Substitutions in a nanobody against a bacterial plasmid stabilization protein

The target, plasmid stabilization protein: MAKPVRLRQLAAADLDDASEYYRREAGEQTALDFVDAVERGIKRLRRNPQVGSLRFAYELAIPDLRAWPLERFPDVVFYVITDEEIDVWRVLHTRRDVPATIESPEA

The starting nanobody, numbered sequentially along its chain: QVQLQESGGGLVQPGGSLRLSCAASGSISLIHEMGWYRQAPGKQRELVAAITNYGSTKYADSVKGRFTISRDNAKNTVYLQMNSLKPEDTAVYYCTAYLRVIDRSYWGQGTQVTVSS

Folding the sequences together gives this model.
């Protein structure tokens, strides 16, 4: 049975910010396409959570942190697999300073 | 994470019209679908109408041709235009929002619609 997905508050805020950015810079249809890409990416993670890269886990000394890039958009889903859930910590643009941006979210 | 505020219910005569509104706030970017359910006394809650973020709609058979759901993206508000109301439309109408990413639905508090002579 697929694990439920949790979006931490910062991850939800990241998604709101990115959606607004795409709407402002590229229009309503692009913002809708971004949401579709998020939904498709999370669906992929629910089916096979292990697909995300551990590239950042060693670099940041954050064990089990996985990264999964969205289709068609330069945004990456950062998450941890727990016994209970797929815990999404952040969704960040690849051109940003990802190592300096990621910290373990409080909630 | 999503709050829903319903309005527009009330008392109306058979054949009359009402327009329900539901404004969404909070983490609204990810709402895949918004819609309306209703529950009449002694009955199970049933889907009335729904609209996706892309504008695709669906309706219960009992309301097709009489009710129209629409969405104002700028206001993050969904509307249910209810025409040709019948006594059997009497119910509490609940706004819903579904976030596919986390597979979770959010519900408003409900607004009473009463169709009575």
């Amino acid at each position: 049975m697929a694990k439920p997905v949790r979006l931490r508050q910062l991850a939800a805020a990241d998604l709101d910010d990115a959606s607004e950015y795409y709407r402002r810079e590229a229009g309503e249809q692009t913002a809708l396409d971004f949401v579709d890409a998020v939904e498709r990416g999370i669906k992929r993670l629910r089916r096979n959570p292990q697909v995300g890269s551990l590239r950042f886990a060693y670099e940041l000394a954050i064990p089990d942190l996985r990264a999964w890039p969205l289709e068609r958009f330069p945004d990456v889903v950062f998450y941890v697999i727990t016994d209970e859930e797929i815990d999404v910590w952040r969704v960040l643009h690849t051109r940003r300073d990802v190592p300096a941006t990621i910290e373990s979210p409080e909630a | 994470q999503v709050q829903l505020q319903e309005s527009g219910g009330g008392l109306v005569q058979p054949g009359g019209s009402l327009r329900l509104s539901c404004a969404a706030s909070g983490s609204i970017s990810l709402i895949h679908e918004m819609g309306w359910y209703r529950q009449a006394p002694g009955k199970q809650r049933e889907l009335v109408a729904a609209i996706t973020n892309y504008g695709s709609t669906k309706y219960a058979d009992s309301v097709k041709g009489r009710f129209t759901i629409s969405r104002d993206n700028a206001k993050n508000t969904v509307y249910l235009q209810m025409n040709s109301l019948k006594p059997e439309d009497t119910a509490v109408y609940y706004c819903t929002a579904y976030l596919r990413v986390i597979d979770r639905s959010y519900w408003g508090q409900g607004t009473q619609v009463t169709v009575s002579s």

All structures and binding effects described here are computed, not measured.

What does L30S do in the binder's CDR1? Predicted affinity decreases sharply. Leu30 rests against target Leu15, and the small, polar serine probably cannot replace that hydrophobic contact. The variant has no reliably modelled binding position.

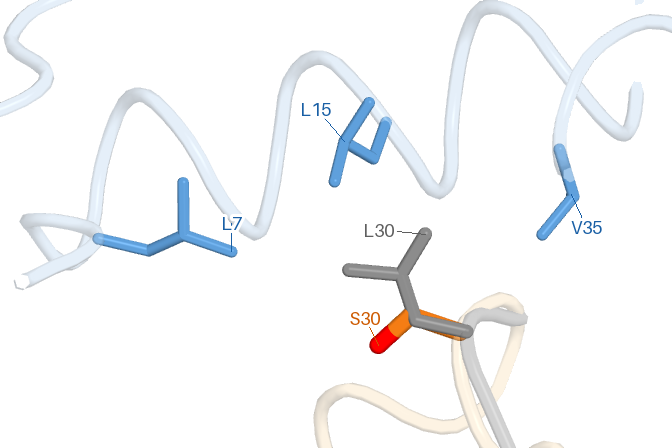
L30S near target Leu7, Leu15 and Val35, with the old side chain gray, the new one orange and target residues blue. These views use one predicted model apiece and draw its polar contacts as dashes; the discussion ignores those that don't recur across predictions.

How does V101F fare in CDR3? It is far inferior by the score, and its placement on the target is uncertain. Val101 sits among target Leu7, Glu39 and Ile42, where a rigid aromatic ring may be too bulky.

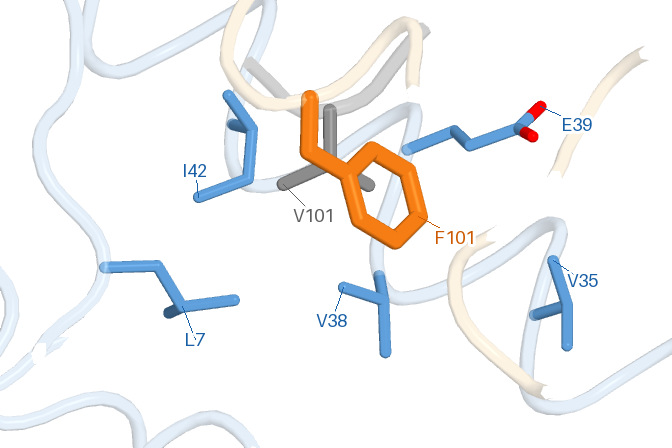
V101F with target Leu7, Val35, Val38, Glu39 and Ile42.

What happens with H32N in CDR1 and I102F in CDR3? Predicted affinity falls steeply. In the parent, His32 hydrogen-bonds to target Glu39, and Ile102 touches Val5 and Leu7 on a target strand. Asparagine may be too short or phenylalanine too large, but no dependable complex emerges to tell.

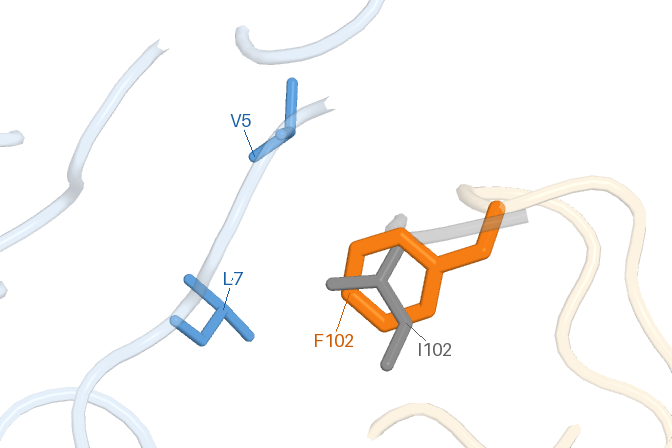
I102F beside target Val5 and Leu7.

And S27P in CDR1 with N53F in CDR2? The variant is much inferior by the score. Ser27 only grazes target Ala12 and Asp16, while Asn53 lies against target Leu32. Proline restricts the backbone and phenylalanine adds bulk; either could explain why the model finds no convincing fit.

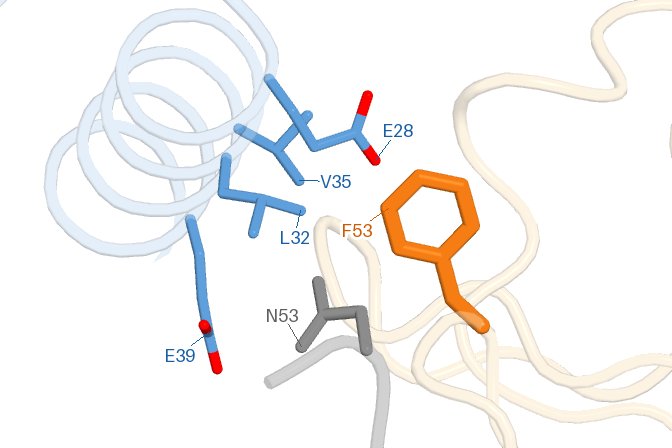
N53F with target Glu28, Leu32, Val35 and Glu39.

What comes of S29W and L30I together in CDR1? Predicted affinity decreases. Ile30 keeps the contact with target Leu15, but Trp29 gives up serine's hydrogen bonds to target Asp16 and lies against Ser19, Arg23, Glu28, Ala31 and Leu32. The binder shifts, and its His32 loses the bond to target Glu39. The broader contact apparently does not repay these losses.

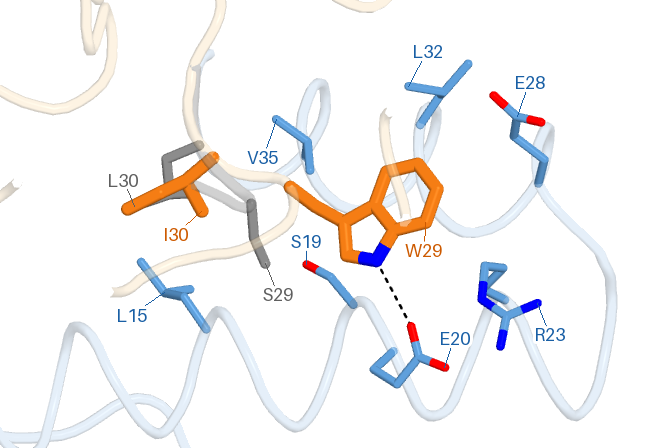
S29W and L30I with target Leu15, Ser19, Glu20, Arg23, Glu28, Leu32 and Val35.

How does S29H combine with Y54F in CDR2? By the score, the pair is far inferior. His29 touches target Asp16 and Ser19 but retains only the backbone hydrogen bond to Asp16. Phe54 lacks the hydroxyl suited to bonding with target Leu32's backbone, and now hardly reaches that residue. The binder's His32 also loses target Glu39, and its Val101 loses Leu7.

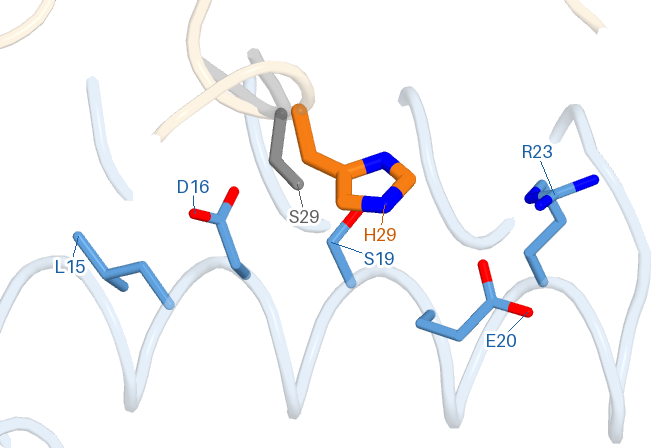
S29H with target Leu15, Asp16, Ser19, Glu20 and Arg23.

What about N53I in CDR2 and R100Y in CDR3? There is a large decrease in predicted affinity, with no trustworthy binding geometry. Asn53 contacts target Leu32, and Arg100 contacts target Glu39. Removing a positive charge beside that glutamate may hurt, though the branched isoleucine could also be responsible.

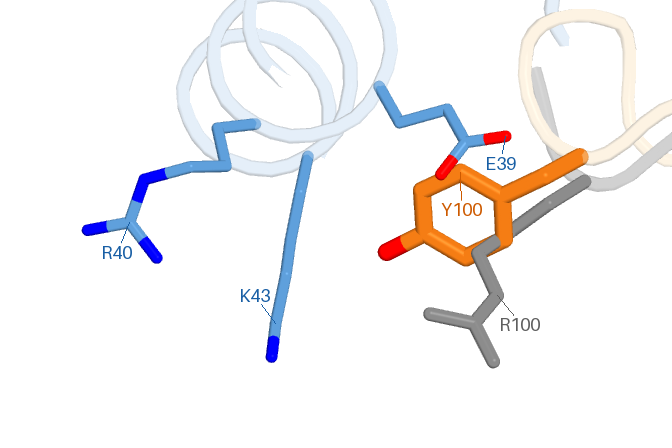
R100Y, laid onto the parent's pose, with target Glu39, Arg40 and Lys43.

Where does pairing S29N with L30P lead? The result is far inferior by the score, and the model cannot place it securely. The parent uses these positions to hold target Asp16 and Leu15. Proline removes the leucine side chain and a backbone hydrogen-bond donor, which could disturb both contacts.

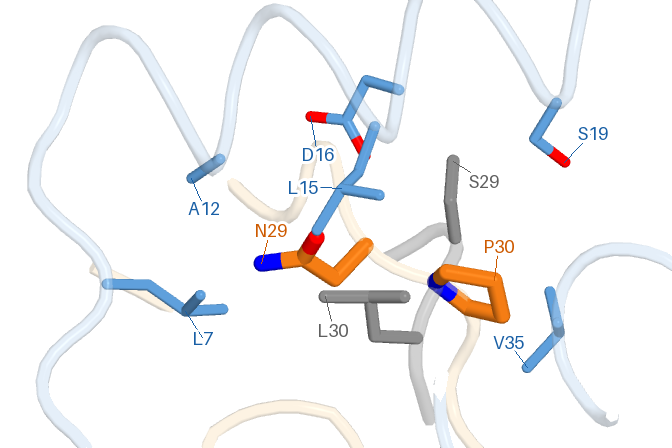
S29N and L30P, laid onto the parent's pose, with target Leu7, Ala12, Leu15, Asp16, Ser19 and Val35.

What if S29N accompanies V101I? Predicted affinity increases, and this variant becomes the parent. Asn29 keeps the hydrogen bonds to target Asp16 and adds bonds to Glu20 and Arg23; its amide both donates and accepts, which suits this mixed-charge helix face. Ile101 still touches target Leu7 and Glu39, trading Ile42 for Val38, while binder His32 loses its bond to Glu39. Either substitution may contribute, and the gain points to proline as the likelier problem in the previous variant.

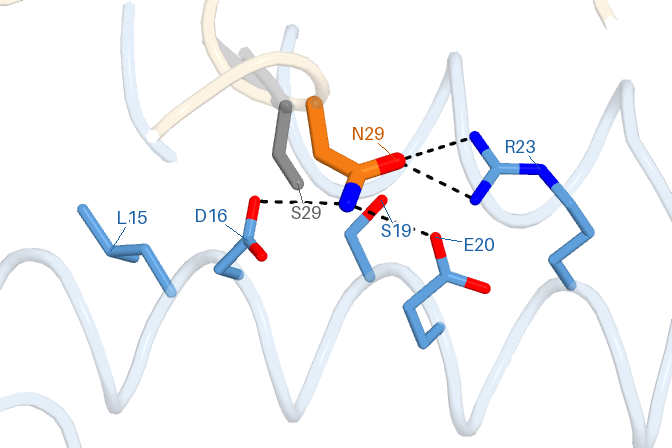
S29N with target Leu15, Asp16, Ser19, Glu20 and Arg23.

How does the new parent respond to N29D and Y54P? Predicted affinity drops heavily, and the arrangement of the complex is unclear. Aspartate would bring a negative charge toward target Asp16 and Glu20, where Asn29 forms hydrogen bonds. Proline also removes the ring lying on target Leu32, so the cause is ambiguous.

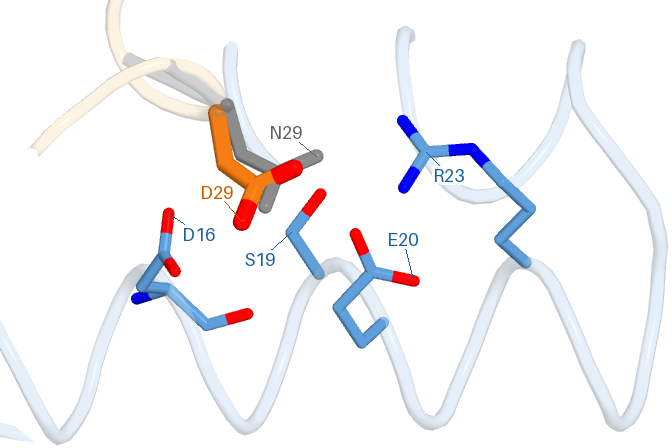
N29D, laid onto the parent's pose, with target Asp16, Ser19, Glu20 and Arg23.

What is the effect of I102K alone? It is greatly inferior by the score. Ile102 covers target Val5 and Leu7, whereas Lys102 reaches only Leu7. A flexible, charged side chain seems poorly matched to this hydrophobic strand.

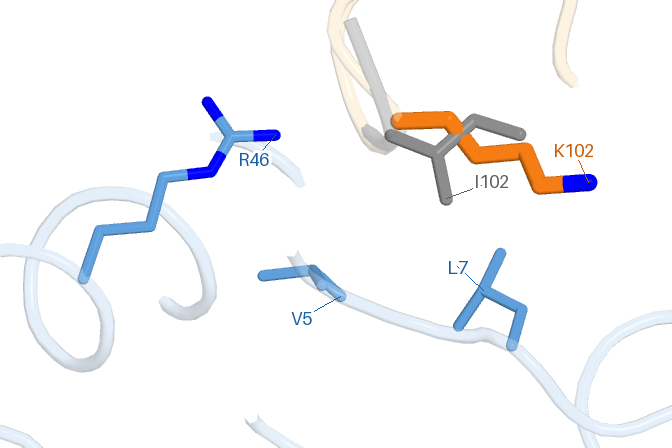
I102K with target Val5, Leu7 and Arg46.

What follows from I101L, a swap between isomers? Predicted affinity decreases. Leu101 keeps target Leu7, Val38 and Glu39 and adds Ile42, while binder Asn29 no longer rests against target Glu20. The contacts do not readily explain the result; isoleucine's branching near the backbone may fit better.

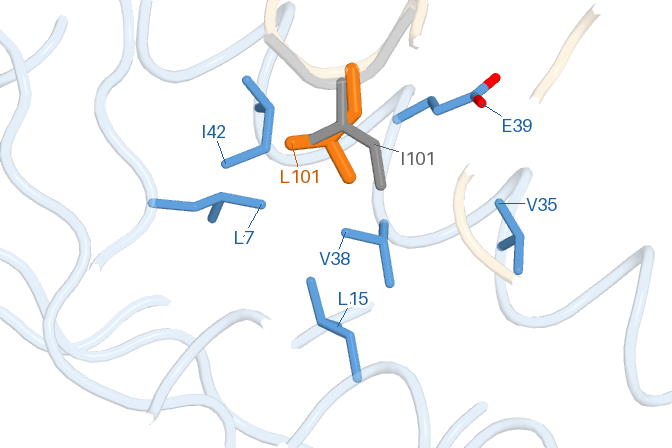
I101L with target Leu7, Leu15, Val35, Val38, Glu39 and Ile42.

How do N29Q and Y54V compare with the parent? They are inferior by the score. The longer Gln29 hydrogen-bonds to target Ser19 and Arg23 and keeps its backbone bond to Asp16, but loses the side-chain bonds to Asp16 and Glu20. The smaller Val54 only brushes target Leu32. Both changes plausibly cost something.

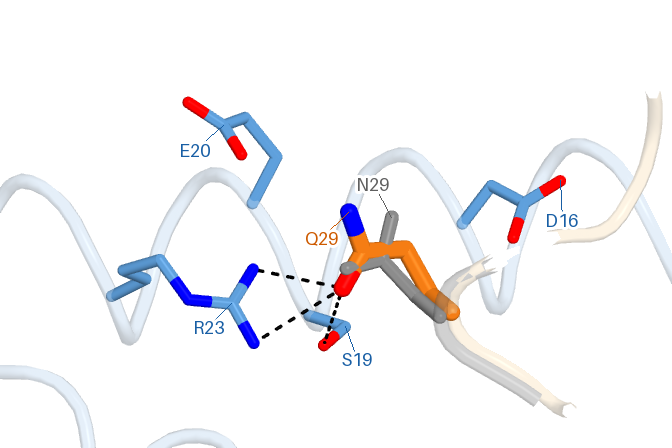
N29Q with target Asp16, Ser19, Glu20 and Arg23.

What happens under L30G and R100K? A large decrease in predicted affinity follows, without a credible bound structure. In this parent, Leu30 touches target Ala12 and Leu15, and Arg100 forms a salt bridge with target Glu39. Lysine keeps the charge, while glycine removes the side chain entirely. The L30S result makes glycine the stronger suspect, without clearing lysine.

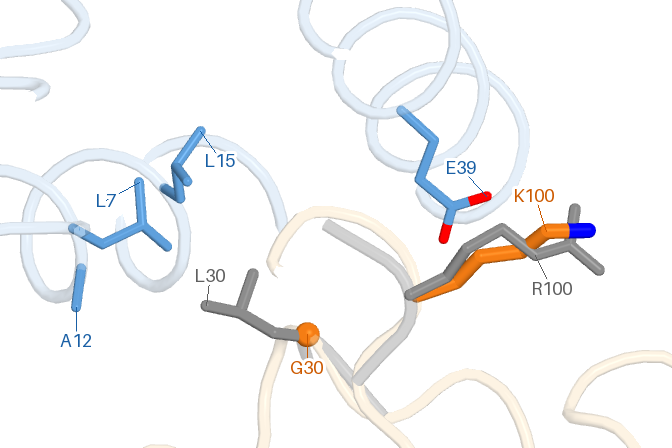
R100K and L30G, laid onto the parent's pose, with target Leu7, Ala12, Leu15 and Glu39.

What do I28Y in CDR1 and D103E in CDR3 bring? The variant is superior by the score and becomes the parent. Tyr28, like isoleucine, scarcely meets target Asp16. Glu103, longer than aspartate, turns a marginal contact with target Arg46 into a salt bridge, a plausible though unisolated source of the gain.

Elsewhere, binder His32, framework Asn73 and the Ile101 backbone gain hydrogen bonds to target Glu39, Glu28 and Arg46, respectively. Binder Arg100 loses its salt bridge, and Asn29 sits less snugly against target Asp16 and Glu20.

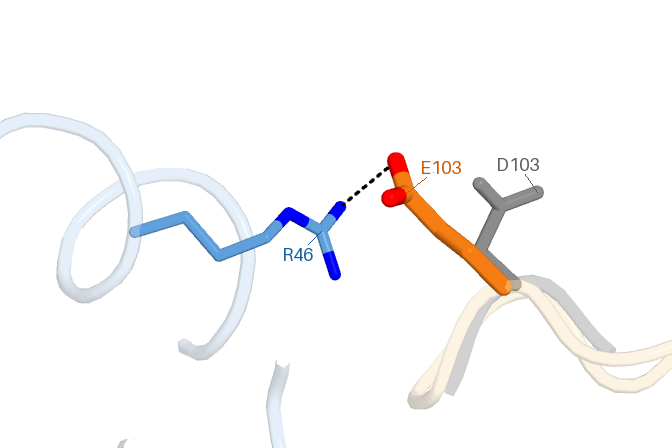
D103E beside target Arg46.

What does S27N do by itself? Predicted affinity increases, and the substitution is carried forward. Ser27 is barely within reach of target Ala12 and Asp16, but the longer Asn27 hydrogen-bonds to Asp16. That bond, with a new contact between binder Tyr54 and target Asp36, appears to outweigh the loss of Asn29's backbone bond to Asp16.

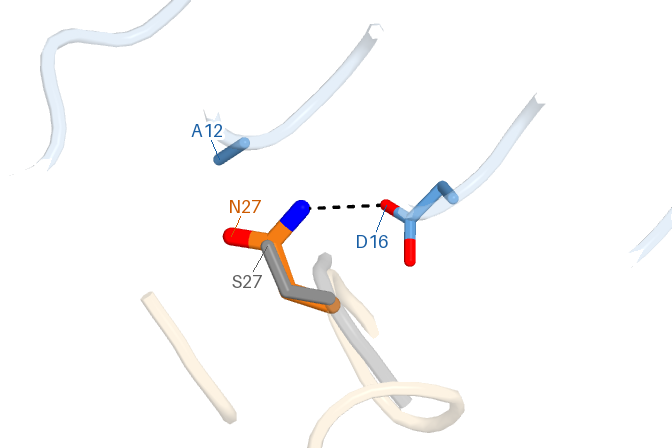
S27N with target Ala12 and Asp16.

And N29S, which restores the starting residue? It is far inferior by the score. Ser29 bonds to target Asp16 but gives up Asn29's contact with Ser19 and its bonds to Glu20 and Arg23. Binder His32 and Tyr54 also lose packing against target Glu39 and Asp36. This single substitution shows that asparagine itself matters in this parent, probably through its longer reach.

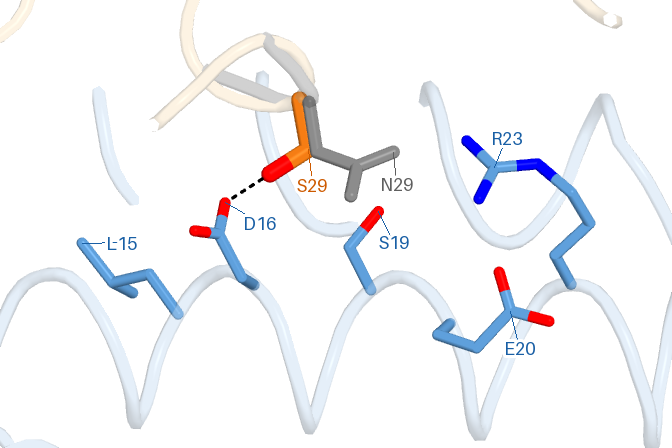
N29S with target Leu15, Asp16, Ser19, Glu20 and Arg23.

The best design carries S27N, I28Y, S29N, V101I and D103E. It is far superior to the start by the score, and its interface is modelled with confidence.

Its sequence: QVQLQESGGGLVQPGGSLRLSCAASGNYNLIHEMGWYRQAPGKQRELVAAITNYGSTKYADSVKGRFTISRDNAKNTVYLQMNSLKPEDTAVYYCTAYLRIIERSYWGQGTQVTVSS

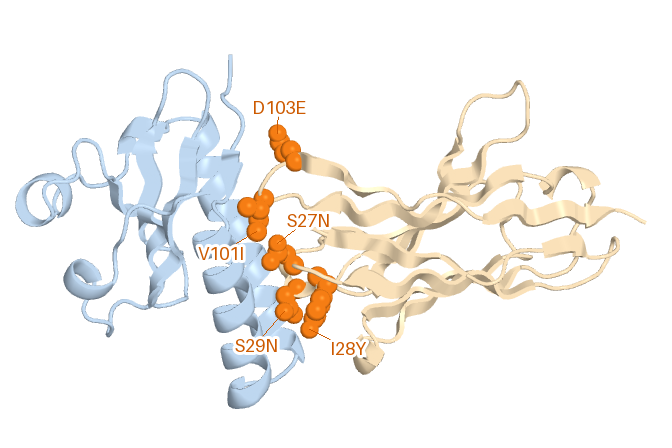
The final complex, with the target pale blue, the binder pale orange and side chains that differ from the start as orange spheres.

So what does this target want from a binder? The predictions favor aliphatic side chains on its hydrophobic patch: binder Leu30 on target Leu15, Ile101 on Leu7 and Val38, and Ile102 on Val5 and Leu7. Around that patch they favor polar groups of matching length: binder Asn27 for target Asp16, Asn29 for Glu20 and Arg23, and Glu103 for Arg46. The best design also retains binder His32 and Arg100 at target Glu39, Asn53 and Tyr54 at Leu32, and Asn73 at Glu28, although none of these is tested alone.

Single substitutions argue against serine at binder position 29 or 30, phenylalanine or leucine at 101, and lysine at 102. With less certainty, the paired substitutions disfavor proline in the contacting loops, bulky or acidic residues at 29, and replacing Tyr54.